The target is 50S ribosomal protein L16 from Candidatus Kuenenbacteria.

Target sequence: MLSPKKMKHRKWHKVAGTSGRVASRNQKISFGSAGMKAMTSGWVNAREIEAVRRVLVRFTRKGGRIWARIFPYKPITAKGGEVGMGKGKGVVDHYVASVLPGMVLFEMDGITMDKMKEAMKLGGHKLSVRTKFVTK

Starting minibinder: DSEEFLRSLGRILRLLPEAVGRLLHRARREGVRRGASYKQLKARLRKVLDKDPVLKRRISDEDIDVILEAMGESPEYD

Predicted complex (target, then binder):
């Protein structure tokens, strides 16, 4: 049972940013046959994620499927810090996914490999982190 | 419309503690690994949300559709 009171009392992690760390999870294609992998670290916001998704969906209109491996659940204040940084309680400005080098960000299947490579290249241009096309 | 989608997602995210967002993402990943249909994925996420009385009241089934869309899911995949 996930207690509602425990969820109310759970603190957001005040872990420092991801600079200098590499992914220990989500490093392999798990669902599709191809994807994009982060090569640098950073915060990827909800708008960037949606922009990628729209590019990939365009390539799968006639068949195929996509998976987003990241979700923007981390709250960020207007000052660009995580919620709860410092002593003040900053107002949430937006939400991000924390990305580490080696993380698979999106996956795809059901279209030709050449088209998947093109889709991931164009989709990766929407992100503030550098990406590389990867296959299973 | 991306702007409407992003507004809906933003409203939902303001209701979700980060820990619950992680649980939702994990529940979706487990469902996909097991071959869950879109309807079954919604049920998995609803089960997580219903553990919290506030989220049970505030997160509609349509909001779950927004969450799943953000994860790349579509009922058309069934």
């Amino acid at each position: 049972m996930l207690s509602p009171k425990k969820m109310k009392h759970r603190k957001w992690h005040k872990v420092a940013g991801t600079s200098g760390r590499v992914a220990s999870r989500n490093q392999k294609i798990s669902f599709g046959s191809a994807g994009m992998k982060a090569m640098t670290s950073g915060w990827v916001n909800a708008r960037e994620i949606e922009a990628v998704r729209r590019v990939l969906v365009r390539f799968t209109r006639k068949g195929g499927r996509i998976w987003a491996r990241i979700f923007p659940y981390k709250p960020i204040t207007a000052k660009g810090g995580e919620v709860g940084m410092g002593k003040g309680k900053g107002v949430v400005d937006h939400y991000v996914a924390s990305v580490l080098p080696g993380m698979v960000l999106f996956e795809m299947d059901g279209i030709t490999m050449d088209k998947m490579k093109e889709a991931m290249k164009l989709g990766g241009h929407k992100l503030s982190v550098r990406t590389k096309f990867v296959t299973k | 419309d991306s702007e409407e989608f992003l507004r809906s997602l933003g409203r939902i995210l303001r209701l979700l503690p980060e820990a619950v967002g992680r649980l939702l993402h994990r529940a979706r990943r487990e469902g996909v690994r097991r071959g869950a249909s879109y309807k079954q994925l919604k049920a998995r996420l609803r089960k997580v949300l219903d553990k919290d009385p506030v989220l049970k009241r505030r997160i509609s089934d349509e909001d779950i559709d927004v969450i799943l869309e953000a994860m790349g899911e579509s009922p058309e995949y069934d």

Every structure and outcome here comes from computational prediction, not from laboratory measurement.

## Candidate 1

The binder gets valine in place of Arg22 and Tyr77, and leucine in place of Arg33. Arg22 hydrogen-bonds to target Tyr73, Arg33 grazes target Phe31, and Tyr77 rests on target Arg65 while hydrogen-bonding to the Ile66 backbone. Does this candidate attach better than its parent, the starting design?

Result: No, it is predicted to attach far less well. No reliable pose emerges to single out a cause. The parent, meaning the best design so far, stays until a candidate beats it.

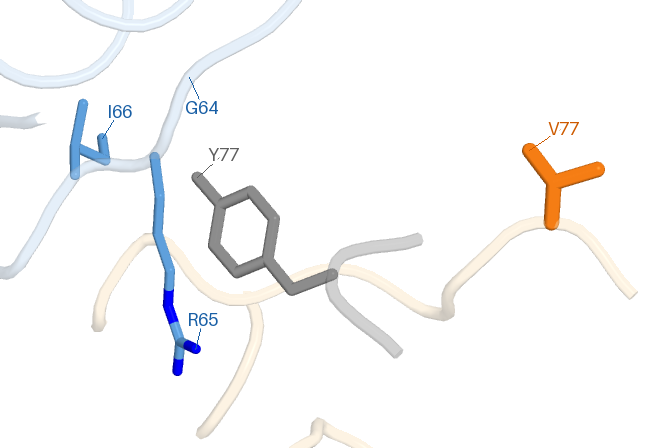
Valine (new, orange) in place of Tyr77 (old, gray), overlaid on the parent's pose beside target Gly64, Arg65 and Ile66 (blue). Throughout, dashed lines are the polar contacts of just the one model drawn; the text counts only contacts that most of the models share.

## Candidate 2

Binder His25 lies against target Arg69, Ile70 and Phe71, hydrogen-bonding to the Arg69 backbone. Binder Val32 touches target Phe31, while Gln40 has no lasting partner. With phenylalanine in place of His25, threonine in place of Val32 and glutamate in place of Gln40, is binding increased, decreased or unchanged?

Result: Increased in the prediction, and this becomes the parent. Phe25 keeps the packing without the hydrogen bond, Thr32 still meets Phe31, and Glu40 stays free. A nonpolar ring may suit the Ile70 and Phe71 patch, though no mutation is tested alone.

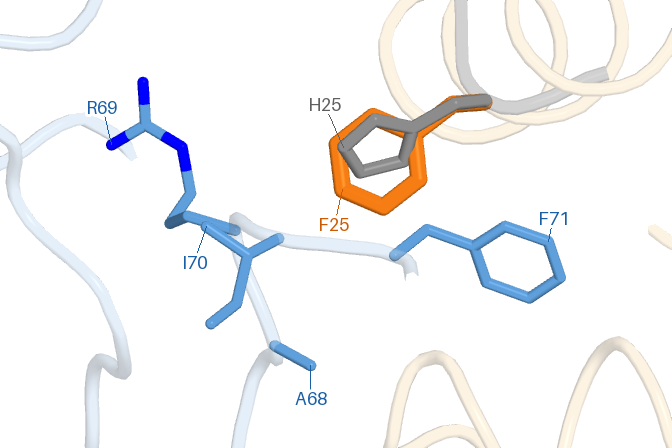
Phenylalanine in place of His25, beside target Arg69, Ile70 and Phe71.

## Candidate 3

Binder Arg22 hydrogen-bonds to target Tyr73, and Phe25 covers target Arg69 through Phe71. Does valine in place of Arg22, with tyrosine in place of Phe25, strengthen or weaken binding?

Result: Predicted to weaken it greatly. Val22 touches Tyr73 without the hydrogen bond. Tyr25 bonds to the Arg69 backbone but leaves Ile70 and Phe71. Either loss could matter.

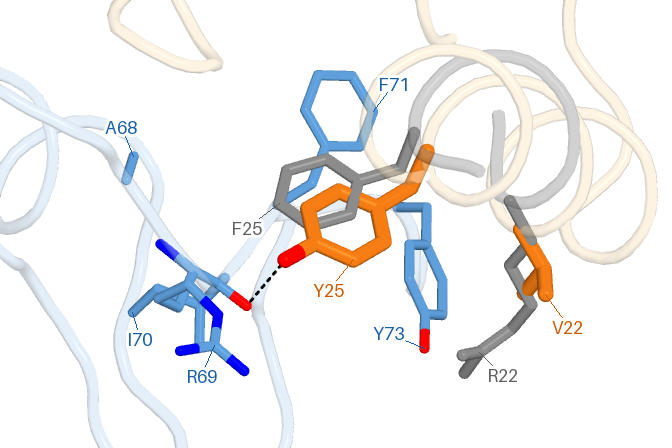
Tyrosine in place of Phe25 and valine in place of Arg22, near target Arg69, Phe71 and Tyr73.

## Candidate 4

Binder Met71 presses on target Phe71 and pairs backbones with target Ala68. Does arginine in place of Met71 improve attachment?

Result: No, predicted attachment is far poorer, with no dependable pose. A charge probably sits badly against the nonpolar Phe71 ring.

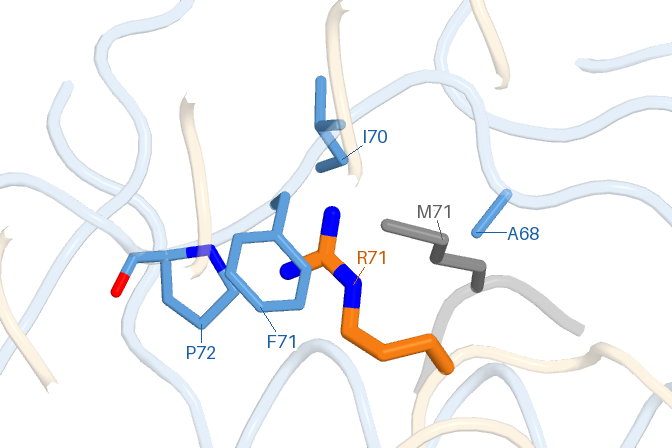
Arginine in place of Met71, overlaid on the parent's pose near target Ala68 and Phe71.

## Candidate 5

Tyr77, in the binder's tail, lies on target Arg65 and hydrogen-bonds to the Ile66 backbone. How does asparagine in place of Tyr77 affect binding?

Result: Predicted binding is sharply decreased. Asn77 still touches Arg65 but loses the hydrogen bond, probably because it is too short.

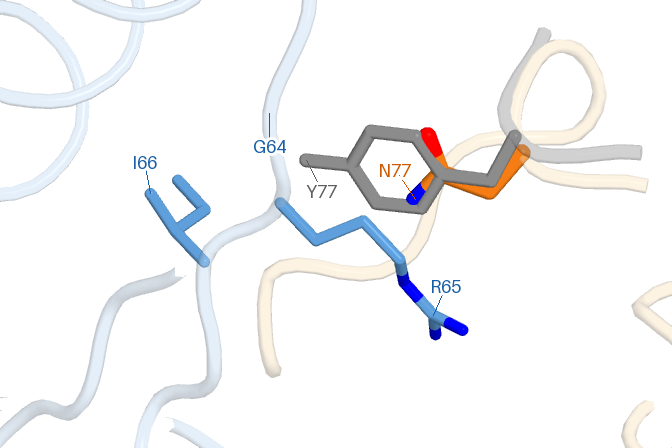
Asparagine in place of Tyr77, beside target Arg65 and Ile66.

## Candidate 6

Does arginine in place of binder Tyr77, the same partner of target Arg65 and Ile66, strengthen or weaken binding?

Result: Predicted to weaken it greatly. Arg77 touches Arg65 but also misses Ile66, and binder Glu18 loses its salt bridge to target Lys74. Length alone apparently cannot replace tyrosine's ring and hydroxyl.

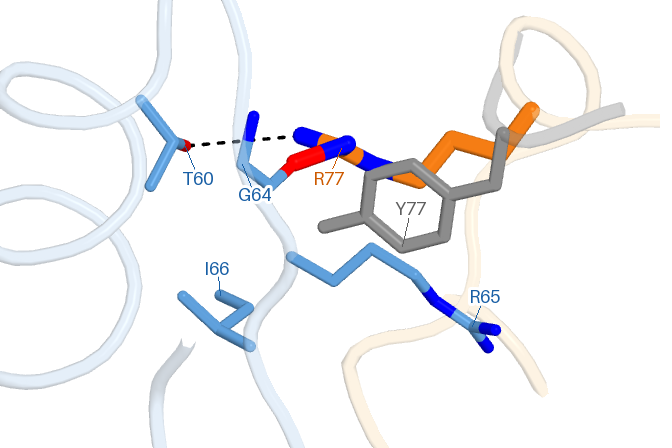
Arginine in place of Tyr77, beside target Arg65 and Ile66.

## Candidate 7

Binder Glu3 and Glu69 form salt bridges with target Arg47 and Arg53 respectively, while Leu6 nestles against target Ala46, Arg47 and Glu50. Does the binder attach better with leucine in place of Glu3, tyrosine in place of Leu6 and lysine in place of Glu69?

Result: No, it is expected to attach far less well, and its pose is uncertain. Lost charge pairing or crowding by Tyr6 could be responsible.

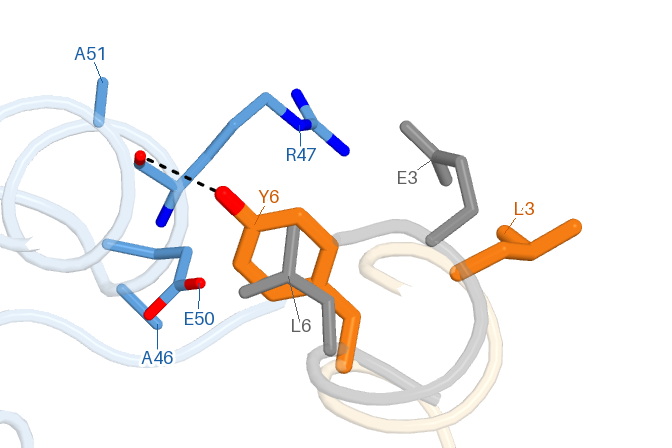
Tyrosine in place of Leu6 and leucine in place of Glu3, near target Ala46, Arg47 and Glu50.

## Candidate 8

Binder Leu16 sits in a loop without steady contacts, and Phe25 covers target Arg69 through Phe71. With isoleucine in place of Leu16 and tyrosine in place of Phe25, does binding rise, fall or hold?

Result: Predicted binding falls. Ile16 finds no partner, and Tyr25 again trades Ile70 and Phe71 for the Arg69 backbone. This suggests packing is worth more here than a hydrogen bond.

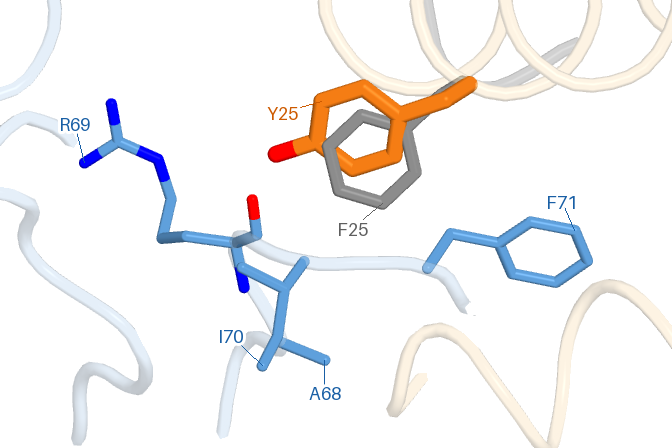
Tyrosine in place of Phe25, beside target Arg69, Ile70 and Phe71.

## Candidate 9

Leu9, on the binder's first helix, only brushes target Ala46 and Phe71. Does methionine in place of Leu9 strengthen or weaken binding?

Result: Predicted to weaken it. Met9 meets Phe71 more fully, so the contacts do not explain the decline.

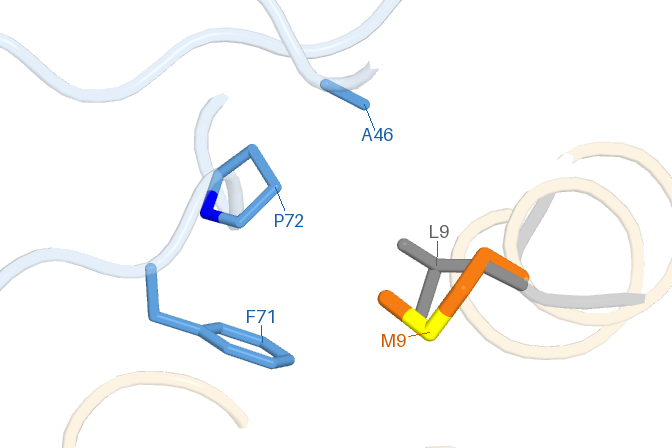
Methionine in place of Leu9, near target Ala46, Phe71 and Pro72.

## Candidate 10

Binder Glu3 and Glu73 form salt bridges with target Arg47 and Arg65 respectively, and Arg33 grazes target Phe31. Is attachment better with aspartate in place of Glu3, isoleucine in place of Arg33 and arginine in place of Glu73?

Result: No, it is predicted to be much poorer, with no trustworthy pose. Repulsion between binder Arg73 and target Arg65 is plausible, but the other mutations may contribute.

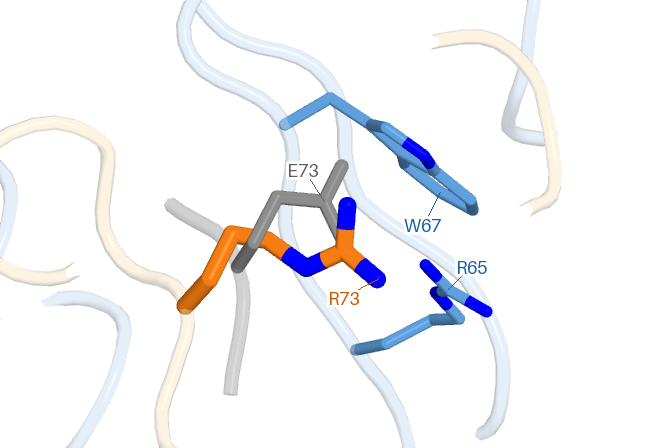
Arginine in place of Glu73, overlaid on the parent's pose near target Arg65 and Trp67.

## Candidate 11

Ile67 and Ala70, on the binder's fifth helix, both touch target Phe71. What happens to binding with leucine in place of Ile67 and glutamate in place of Ala70?

Result: Computed binding is greatly decreased, and the pose is unreliable. Glutamate may be too large and charged for this spot, though Leu67 could also fit poorly.

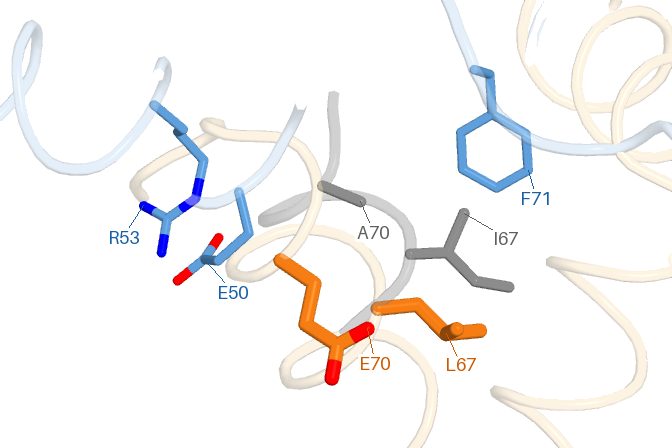
Glutamate in place of Ala70 and leucine in place of Ile67, overlaid on the parent's pose near target Glu50, Arg53 and Phe71.

## Candidate 12

Gly10, in the binder's first helix, makes no lasting target contact. Does asparagine in place of Gly10 strengthen or weaken binding?

Result: Predicted to strengthen it, so this is the new parent. Asn10 merely brushes target Tyr95, which explains little. Replacing flexible glycine may steady the helix.

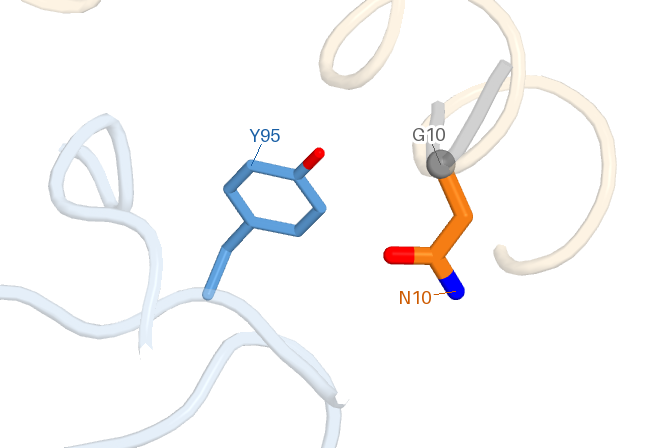
Asparagine in place of Gly10, near target Tyr95.

## Candidate 13

Binder Leu13 sits against target Phe71 and Tyr95. Does the binder attach better with isoleucine in place of Leu13?

Result: No, it is predicted to attach less well. Ile13 keeps those partners and adds target Pro72, but binder Glu18 loses packing against target Lys74 and Pro75, and binder Arg22 nears the like-charged target Arg25. Branching close to the backbone may shift the fit.

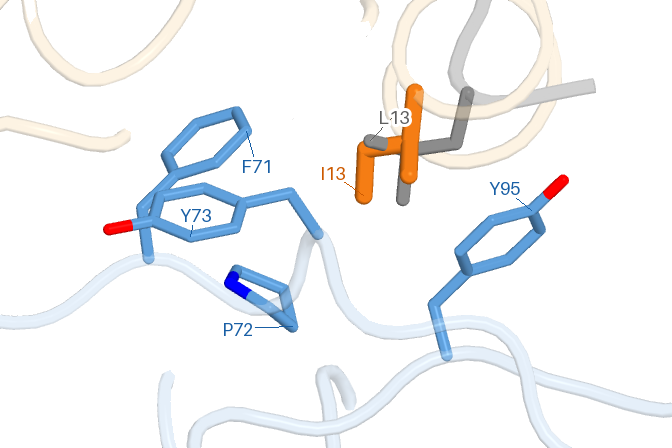
Isoleucine in place of Leu13, near target Phe71, Pro72 and Tyr95.

## Candidate 14

Binder Gly21 skims target Phe71 and Tyr73, while Glu69 forms a salt bridge with target Arg53. With isoleucine in place of Gly21 and tryptophan in place of Glu69, is binding increased, decreased or unchanged?

Result: Greatly decreased in the prediction. Ile21 presses on both rings, and Trp69 touches Arg53 without the salt bridge. Binder Ser2 and Glu18 lose packing. Added bulk, lost charge or both may be to blame.

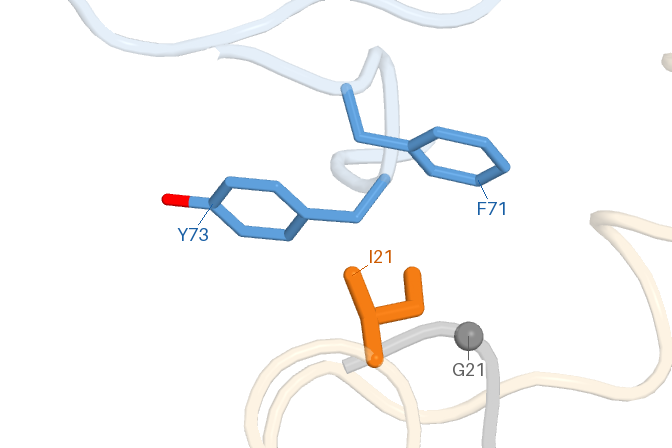
Isoleucine in place of Gly21, beside target Phe71 and Tyr73.

## Candidate 15

Binder Arg14 hydrogen-bonds to the backbone of target Val92 and lies on target Tyr95, to which its own backbone also bonds. Does lysine in place of Arg14 strengthen or weaken binding?

Result: Predicted to weaken it. Lys14 still rests on Tyr95, but those hydrogen bonds vanish. Arginine's branched tip seems to offer more than charge.

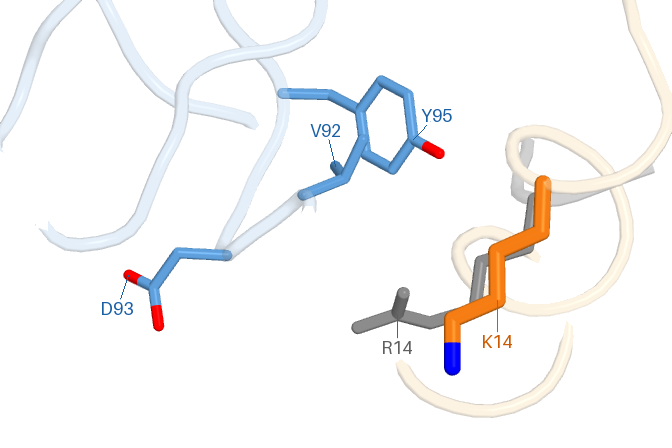
Lysine in place of Arg14, near target Val92, Asp93 and Tyr95.

## Candidate 16

Binder Asn10 brushes target Tyr95, and Arg29 grazes target Asn26 and Phe31. Does glutamate in place of Asn10, with asparagine in place of Arg29, improve attachment?

Result: Yes, predicted attachment improves, and both mutations join the parent. Glu10 lightly touches target Asp93, and Asn29 settles on Phe31. That packing, or less positive charge facing an arginine-rich surface, may help, but the effects cannot be separated.

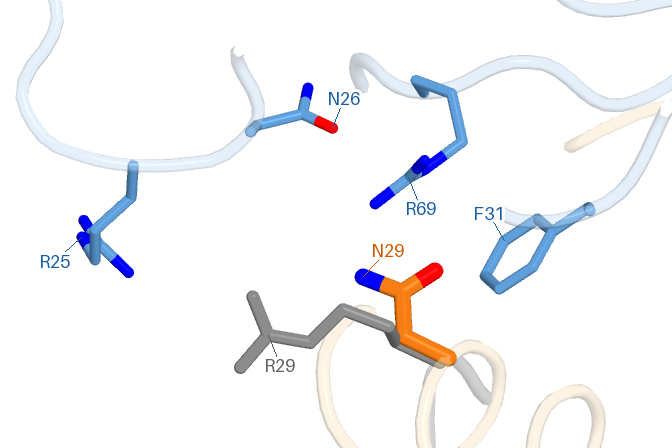
Asparagine in place of Arg29, near target Asn26 and Phe31.

## Candidate 17

Binder Glu10 scarcely reaches target Asp93. How does arginine in place of Glu10 change binding?

Result: Predicted binding drops steeply. Arg10 approaches target Arg47, and binder Arg14 loses its bond to target Val92. Repulsion probably unsettles the first helix.

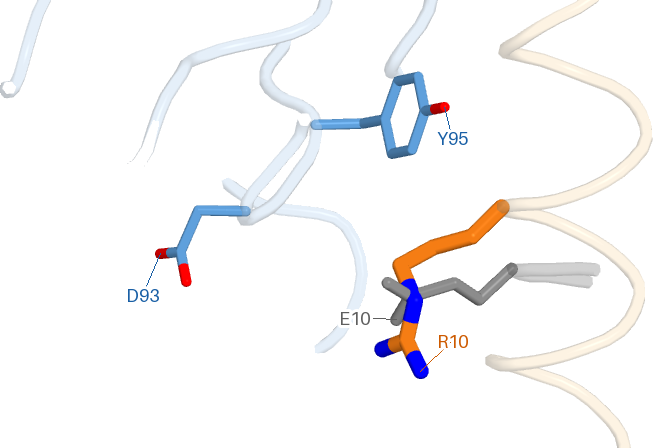
Arginine in place of Glu10, with target Asp93 and Tyr95.

## Candidate 18

On the binder's second helix, Arg26 lies near target Arg25, Arg28 hydrogen-bonds to target Ala68's backbone, and Arg33 grazes target Phe31. Do proline in place of Arg26, leucine in place of Arg28 and tyrosine in place of Arg33 strengthen or weaken binding?

Result: Predicted to weaken it greatly. Pro26 and Tyr33 find no steady partners, Leu28 only brushes Phe31, and binder Phe25 leaves target Arg69 and Ile70. Proline may distort the helix, and losing the Ala68 bond may add to the cost.

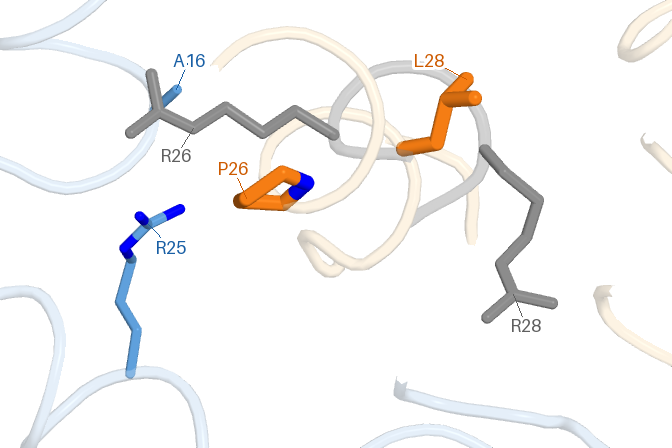
Leucine in place of Arg28 and proline in place of Arg26, with the parent overlaid on the new pose near target Ala16 and Arg25.

## What the predictions favor

Candidate 16 is the best design, with far better predicted binding than the start. It carries Glu10, Phe25, Asn29, Thr32 and Glu40.

Final sequence: DSEEFLRSLERILRLLPEAVGRLLFRARNEGTRRGASYKELKARLRKVLDKDPVLKRRISDEDIDVILEAMGESPEYD

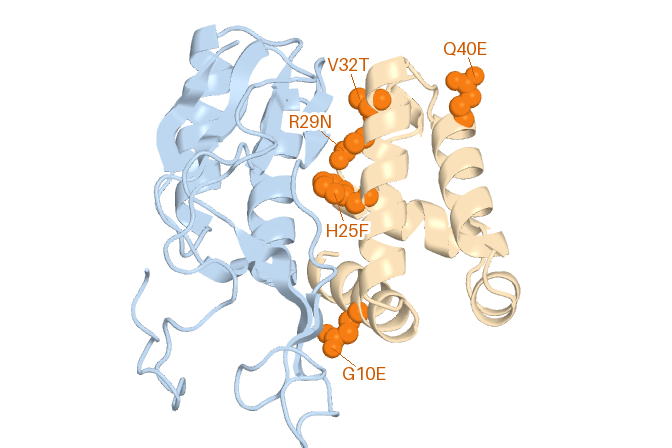
The final complex, with the target pale blue, the binder pale orange and the changed side chains as orange spheres.

The predictions favor nonpolar side chains around target Phe71, supplied by binder Leu13, Phe25, Ile67, Ala70 and Met71. Shape matters, since even conservative swaps at Leu9 and Leu13 fare worse.

Around that core, they favor keeping acidic binder residues at positions 3, 69 and 73, facing target Arg47, Arg53 and Arg65, along with Glu18 facing target Lys74. Binder Arg14 and Tyr77, which hydrogen-bond to the target's backbone, beat their tested replacements, and position 10 does well with asparagine or glutamate. The changes to avoid are charge against target Phe71, arginine at binder position 10 and, less certainly, lost salt bridges or proline within the second helix.